# Editing a nanobody against Clostridium HutD

The target is the HutD protein from Clostridium.

Target sequence: MKYDINVITKENQITKRWSGGTTTEICIFPKDSNYEDRNFIWRISSANVENEESNFTYLKNIWREIMILDGNIKLIHNDETSINLGKFEKHSFSGQWETRSYGKVTDFNLMVSEKANGNISYIRLNEHTMSEFSLNIKNKRNHKNLSYGFYCYEGNIKVCLDNKSFTLNKNDFFLINLKKGFGSMSLINESDNTAHIVKVKIVYN

Starting nanobody: EVQLVESGGGLVQAGGSLRLSCVASGISISNSILAWYRQPPGNERDWVATIWKGLTGYADSVKGRFTVSRDNAKNTLYLQMNSLEPEDTATYYCWDESAGIWGQGTLVTVSS

Predicted structure:
Amino acid sequence: MKYDINVITKENQITKRWSGGTTTEICIFPKDSNYEDRNFIWRISSANVENEESNFTYLKNIWREIMILDGNIKLIHNDETSINLGKFEKHSFSGQWETRSYGKVTDFNLMVSEKANGNISYIRLNEHTMSEFSLNIKNKRNHKNLSYGFYCYEGNIKVCLDNKSFTLNKNDFFLINLKKGFGSMSLINESDNTAHIVKVKIVYN
Amino acid sequence: EVQLVESGGGLVQAGGSLRLSCVASGISISNSILAWYRQPPGNERDWVATIWKGLTGYADSVKGRFTVSRDNAKNTLYLQMNSLEPEDTATYYCWDESAGIWGQGTLVTVSS
């Protein structure tokens, strides 16, 4: 199996303050792209929304996957559709929709361009347990690239594949970019505390 | 030469039990991450259970019914399968994740 691994620790993530809170950019692709120019294929961030009311930035041709990590939020799209999200609940929407939010939260956000498709999911890894994930080509249909990401929101875990082992502490991000072949990886929680993990899957050209 | 060989599969009625074995040769399994996967007819291989040292993990579909274990002295991985359902019908493979090696598989058929 051909792959590249990149571990982005909390210390190597950039946090910027804005009028309603903070946003930490966890990972962006391509590496030489940036949010301001909207020239990324995909972007992963986490925000602390400190105001009770906020407006989401208009993002042309960007699809968004959001998960609430802490707090409760209400989203209103185009003054018509309303949805409530609590802890570890997720929602998908277009960056082109007019979106207002109500509530103070910490969120996790995946943005994908027209060149990519992606989704996020929550993993609860209890103390002294482990979980396994297949890394196979079937999940890569009609695309040249497949990426998996694992964000450790709370707790600490070990990520294992082949004979390699990586420690993820709170707010660390593990990225694996697959080219071809089958493999698997294990998430291992040797600690006395539950780990809360966000899994990201992205397919793109 | 390194091999993993599964055994213990067969035909069983719903509600029944089977114990699968996976014997390793040419390597020691004592520090490996070892797993069982299953491939239902016409489908992909799905994760079933994993063991590393004293830690285990199970897919939700088998939790409470299946138990993974190992005997380092016999260099053998086990899967105890209880309360079998027709949906458990599959070819079961052992996987040494640390060495990157599959077994040949053993077929389990659960009839209603």

All structures and binding outcomes here are computed, and none has been measured.

## Candidate 1

Leu55Phe+Thr56Pro+Glu97Asp edits the starting binder, numbered sequentially, which is the first incumbent. In CDR2, Leu55 rests against target His128, Thr129 and Glu190, and Thr56 shares a backbone hydrogen bond with target Met130. In CDR3, Glu97 hydrogen-bonds to target Ser184 and Ser186.

The edited binder is predicted to underperform the incumbent by far. No reliable complex emerges. Proline lacks an amide hydrogen and may disrupt the backbone pairing, but its effect is not isolated.

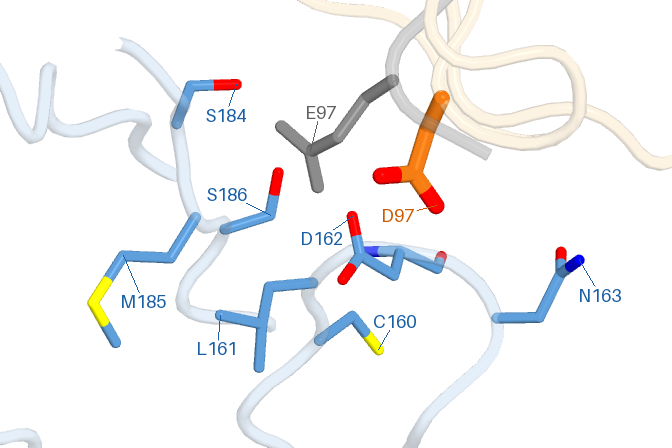
Glu97Asp overlaid on the incumbent's pose near target Ser184 and Ser186, with the old side chain gray, the new orange and target residues blue. These views use one predicted model apiece and draw its polar contacts as dashes; the discussion ignores those that don't recur across predictions.

## Candidate 2

Leu55Val+Thr56Glu+Ser98Arg changes the same CDR2 pair along with CDR3 Ser98, which grazes target Asp162 and Asn163.

The variant's predicted grip loosens sharply. Its placement is uncertain, so contacts cannot show whether the shorter side chain or the new charges are responsible.

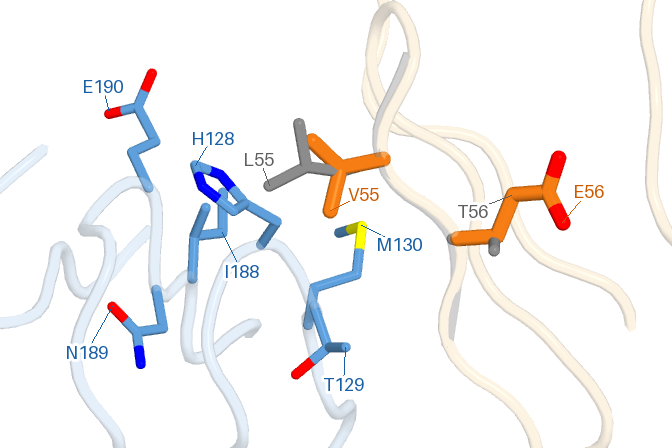
Leu55Val+Thr56Glu overlaid on the incumbent's pose beside target His128, Thr129 and Met130.

## Candidate 3

Leu55Met+Gly57Ala+Glu97Lys alters the packing residue Leu55, enlarges a glycine that skims target Met130, and reverses a negative charge near target Glu132.

Predicted binding goes down steeply. Yet Lys97 forms a salt bridge with target Glu132, and Met55 and Ala57 lean on target Met130. Binder Tyr37 loses its hydrogen bond and packing with Glu132, so the gains may come at the expense of better framework contacts.

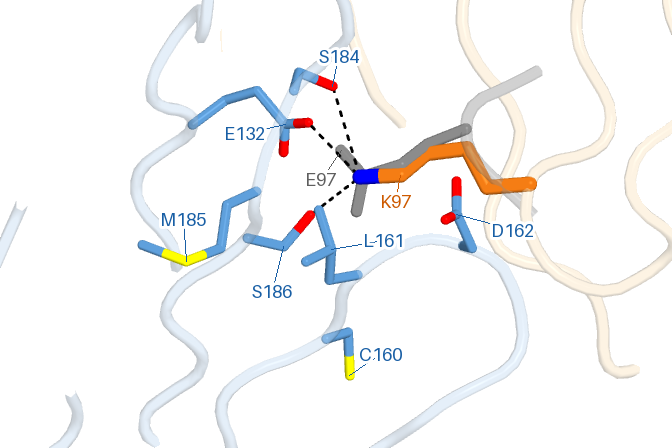
Glu97Lys with target Glu132, Ser184 and Ser186.

## Candidate 4

Ile33His+Gly57Tyr+Glu97Pro replaces CDR1 Ile33, which lies against target Cys160 and Ser186, along with the small Gly57 and the serine-binding Glu97.

As a result, much predicted affinity is lost. No dependable pose is found. Proline cannot reproduce glutamate's hydrogen bonds, though either new aromatic ring could also interfere.

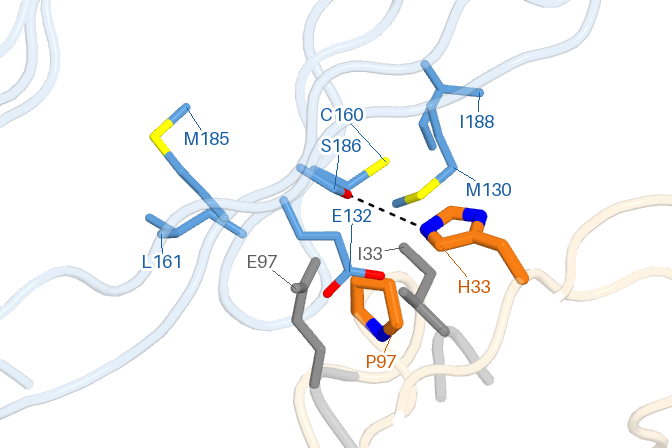
Ile33His+Glu97Pro near target Cys160, Met185 and Ser186.

## Candidate 5

Trp52Ala+Trp95Tyr+Glu97Tyr changes Glu97 and two tryptophans. Trp52 covers target Met130, Ile188 and Glu190, while Trp95 hydrogen-bonds to target Ser184.

The effect on modelled binding is strongly detrimental. The binder cannot be placed reliably, plausibly because a nonpolar patch and a polar network are disturbed together.

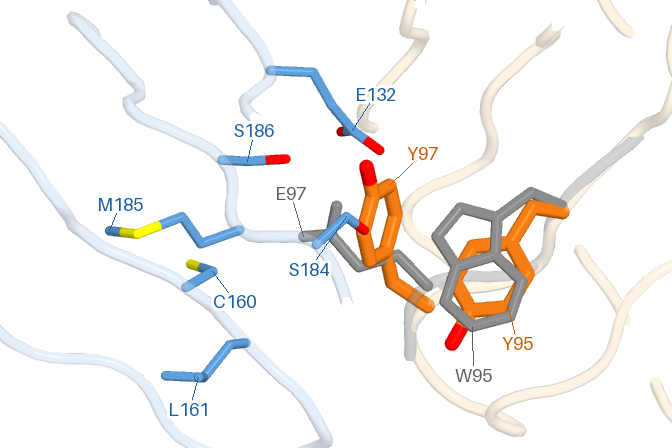
Trp95Tyr+Glu97Tyr overlaid on the incumbent's pose near target Glu132 and Ser184.

## Candidate 6

Trp95Tyr alone replaces the indole that bonds to target Ser184.

This binder falls far short of the incumbent in the prediction and has no trustworthy pose. Tyrosine can donate a hydrogen bond too, but probably lacks the shape and donor position needed here.

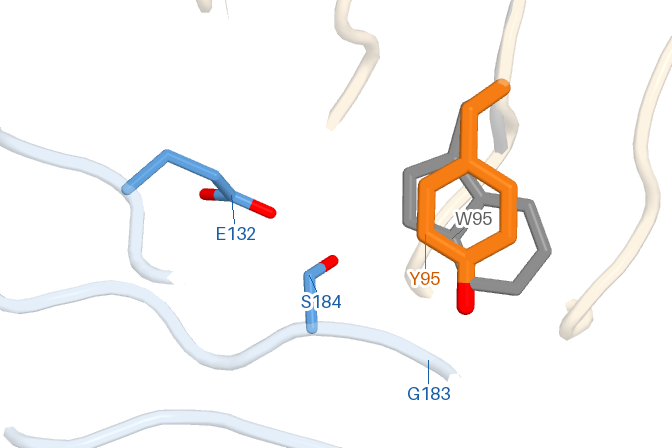
Trp95Tyr beside target Glu132, Gly183 and Ser184.

## Candidate 7

Glu97Asp keeps the charge but shortens the side chain that reaches target Ser184 and Ser186.

The modelled grip slackens greatly. Asp97 settles against target Leu161 and bonds to neither serine, and binder Trp95 also loses its bond to Ser184. Glutamate's extra methylene appears to supply the reach this network requires.

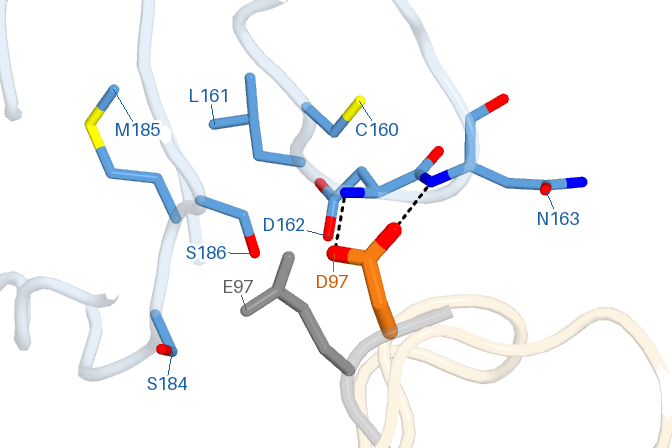
Glu97Asp with target Leu161, Ser184 and Ser186.

## Candidate 8

Thr50Asn+Thr56Met+Ser98Asn edits the backbone-paired Thr56, the peripheral Ser98 and CDR2 Thr50, which touches target Met130 and hydrogen-bonds to target Glu132.

Computed binding drops sharply. With no credible complex to inspect, the loss cannot be traced to a particular contact.

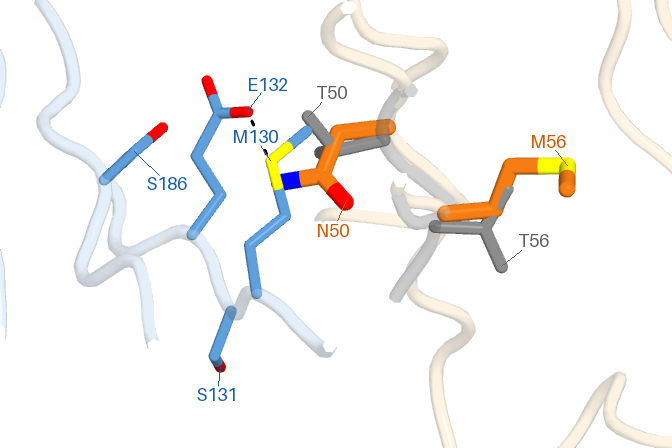
Thr50Asn+Thr56Met along target Met130, Ser131 and Glu132.

## Candidate 9

Thr50Val+Leu55Thr+Ser98Thr removes the hydroxyl bonded to target Glu132, shortens the leucine beside target Thr129, and adds a methyl near target Asp162 and Asn163.

With these edits, predicted affinity is gained, and this candidate becomes the incumbent. Val50 fits against target Met130 and Glu132, Thr55 meets target Thr129 and Met130, and Thr98 still makes only glancing contact. Valine may suit the neighboring methionine while preserving threonine's shape, but this comparison credits only the combination.

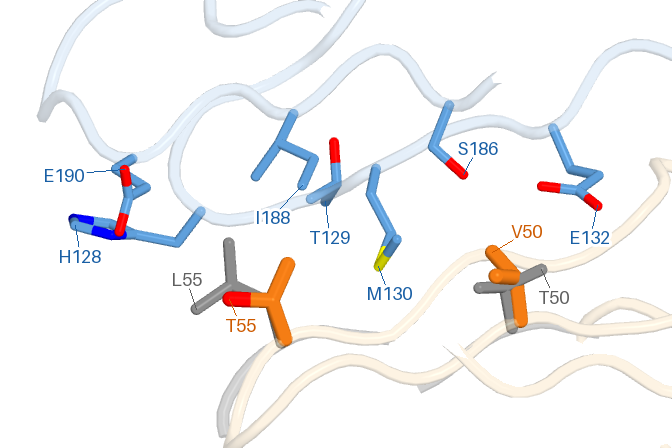
Thr50Val+Leu55Thr with target Thr129, Met130 and Glu132.

## Candidate 10

Thr98Ser restores the original residue where threonine brushes target Asp162 and Asn163.

The predicted effect is severely unfavorable, and the pose becomes uncertain. Thr98 therefore matters in this background, although its sparse contacts do not explain why. Its branched side chain might steady CDR3.

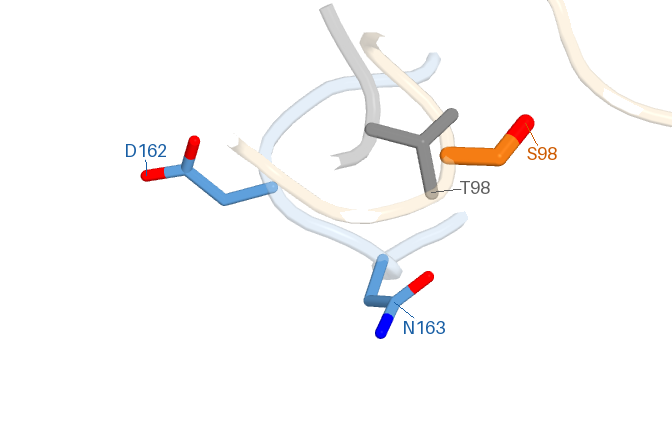
Thr98Ser beside target Asp162 and Asn163.

## Candidate 11

Ile33Val+Glu97Gln+Thr98Arg trims the residue against target Cys160, neutralizes the partner of target Ser184 and Ser186, and puts a positive charge near target Asp162.

The resulting binder is predicted to trail the incumbent by a wide margin. No clear binding mode emerges. Losing Thr98 could be enough, so glutamine's own effect remains unknown.

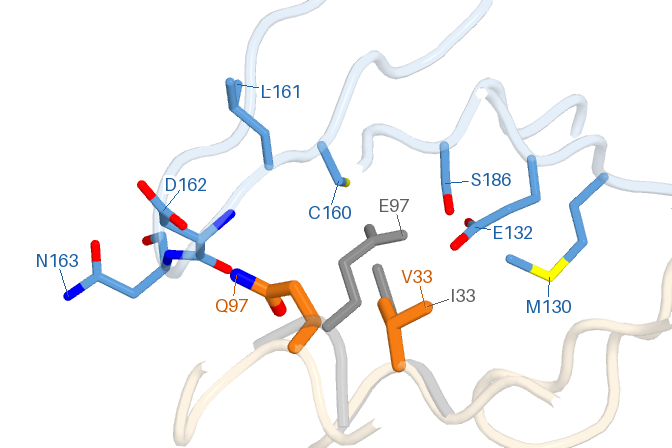
Ile33Val+Glu97Gln overlaid on the incumbent's pose near target Cys160 and Ser186.

## Candidate 12

Ser28Thr+Val50Thr+Glu97Tyr changes a CDR1 serine with no lasting target contact, the valine against target Met130 and Glu132, and the serine-binding glutamate.

The computed hold on the target weakens greatly, leaving no convincing pose. A bulky ring in place of Glu97 is a plausible cause, though it is not tested alone.

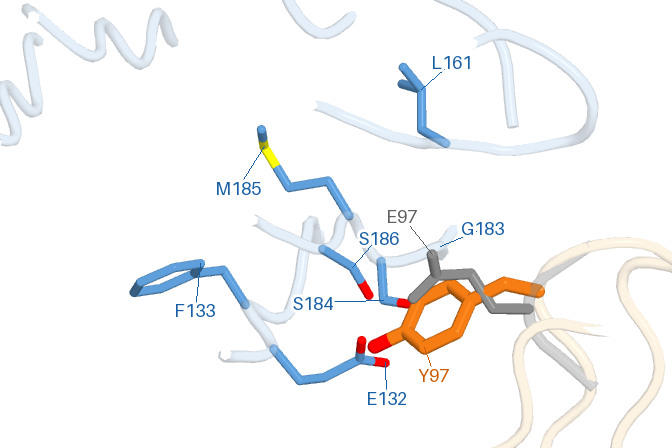
Glu97Tyr overlaid on the incumbent's pose near target Glu132, Ser184 and Ser186.

## Candidate 13

Thr98Lys puts a long, positive side chain where threonine lightly contacts target Asp162 and Asn163.

Expected binding falls steeply, and the complex is poorly defined. A nearby acid is evidently not enough to favor lysine. As with serine, the loss of threonine's branching may be what matters.

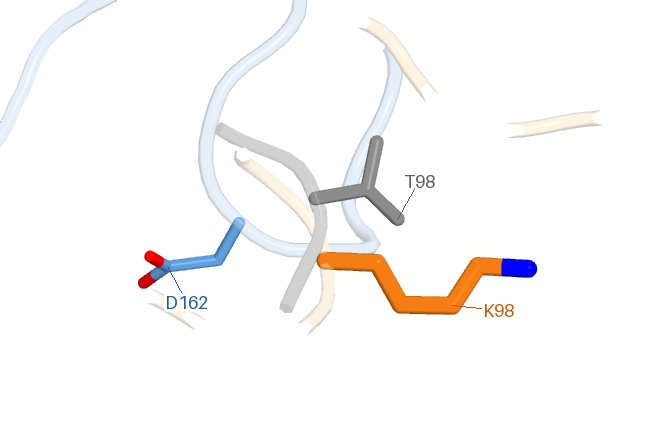
Thr98Lys overlaid on the incumbent's pose beside target Asp162.

## Candidate 14

Thr55Ile makes the residue against target Thr129 and Met130 larger and nonpolar.

Through this edit, predicted affinity rises, and the candidate becomes the incumbent. Ile55 keeps both contacts and also reaches target Ile188 and Glu190. It probably buries more nonpolar surface while retaining a branch close to the backbone.

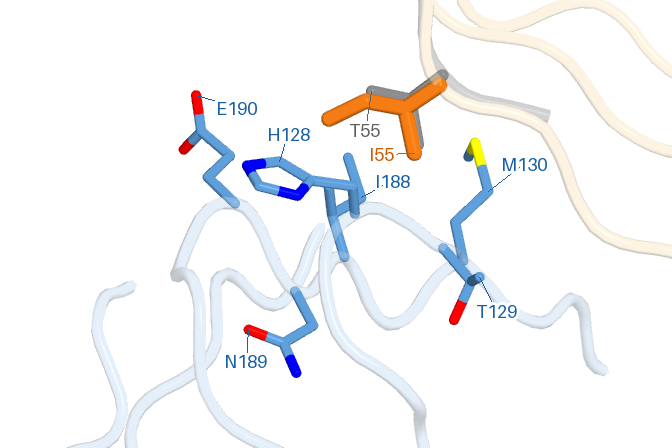
Thr55Ile among target Thr129, Met130, Ile188 and Glu190.

## Candidate 15

Ile51Thr+Ile55Phe+Tyr58Lys exchanges that newly packed isoleucine for a ring and alters two CDR2 residues that only skim target Met130.

The effect on computed binding is highly detrimental. Phe55 retains isoleucine's contacts and adds target His128, Thr51 still skims Met130, and Lys58 has no stable partner. These contacts do not explain so large a loss, which might instead reflect poorer support for the loop.

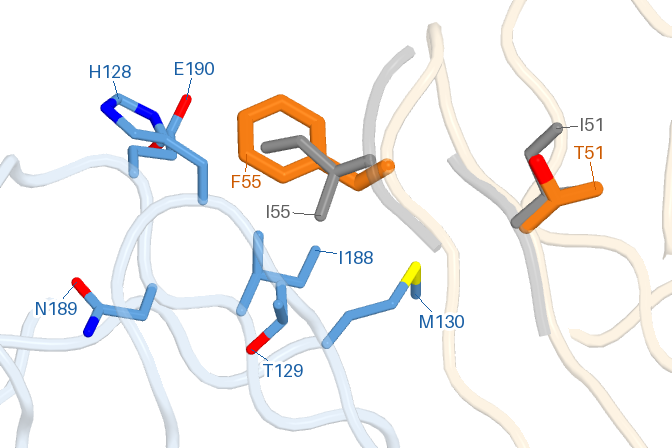
Ile51Thr+Ile55Phe near target His128, Met130 and Ile188.

## Candidate 16

Ile55Val removes one carbon from the side chain spanning target Thr129, Met130, Ile188 and Glu190.

The valine binder is predicted to underperform the incumbent. Like threonine, Val55 reaches only target Thr129 and Met130, which suggests that isoleucine's advantage depends on length as well as nonpolar character.

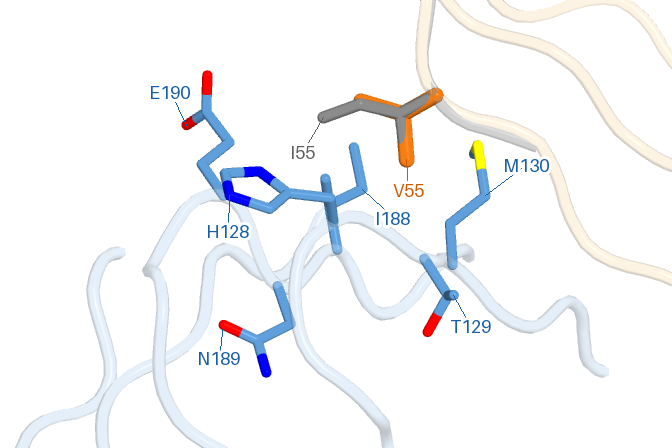
Ile55Val with target Thr129, Met130, Ile188 and Glu190.

## Candidate 17

Thr56Ile changes the residue whose backbone pairs with target Met130.

The predicted grip neither tightens nor loosens appreciably, and the incumbent stays. The backbone bond persists, which likely explains the tolerance. Binder Trp47 trades packing against target Ser131 for a hydrogen bond to the backbone of target Glu132.

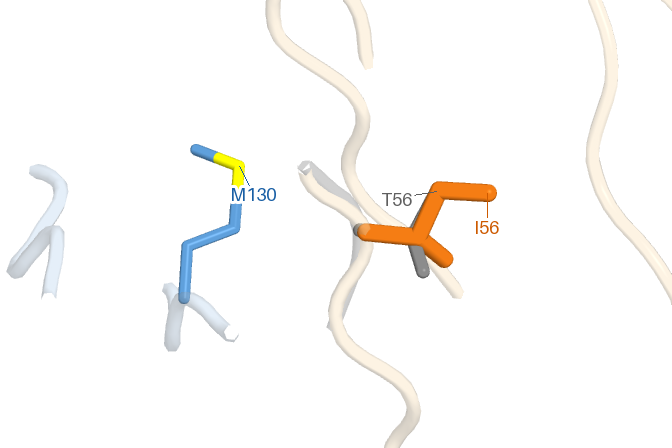
Thr56Ile beside target Met130.

## What the target wants from a binder

The best design is candidate 14, carrying Thr50Val+Leu55Ile+Ser98Thr relative to the start. It is predicted to bind far better than the starting nanobody, through a confidently modelled interface.

Final sequence: EVQLVESGGGLVQAGGSLRLSCVASGISISNSILAWYRQPPGNERDWVAVIWKGITGYADSVKGRFTVSRDNAKNTLYLQMNSLEPEDTATYYCWDETAGIWGQGTLVTVSS

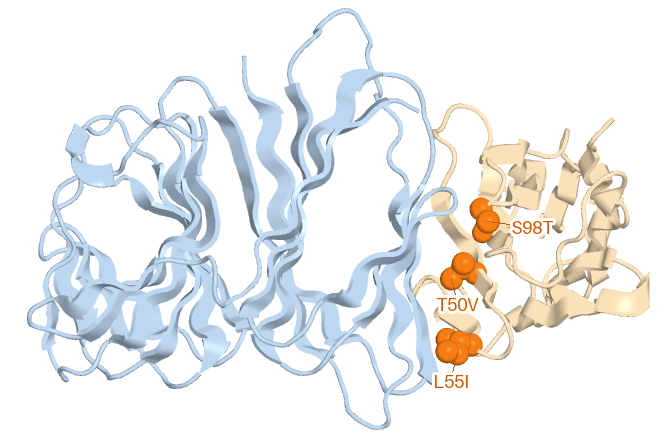
The whole final complex, with the target pale blue, the binder pale orange and side chains that differ from the start as orange spheres.

Around target Met130 and Ile188, the predictions favor nonpolar packing from binder Val50, Trp52 and Ile55. The evidence is clearest at position 55, where isoleucine outreaches threonine and valine. Position 56 contributes its backbone and accepts threonine or isoleucine.

At target Ser184 and Ser186, they favor precisely placed hydrogen bonds from binder Trp95 and Glu97, despite the like charge of nearby target Glu132. Position 98 prefers threonine, which rests against target Asn163 in the final model. Binder Ile33 and the unedited framework residues Tyr37, Trp47 and Trp102 complete the interface, although none is tested alone.

The predictions argue against shortening Ile55 or Glu97, exchanging Trp95 for tyrosine, and replacing Thr98 with serine or lysine. Every candidate that adds a positive charge near the target's acids fares worse, so the favored approach is to match side-chain shape and reach before seeking new salt bridges.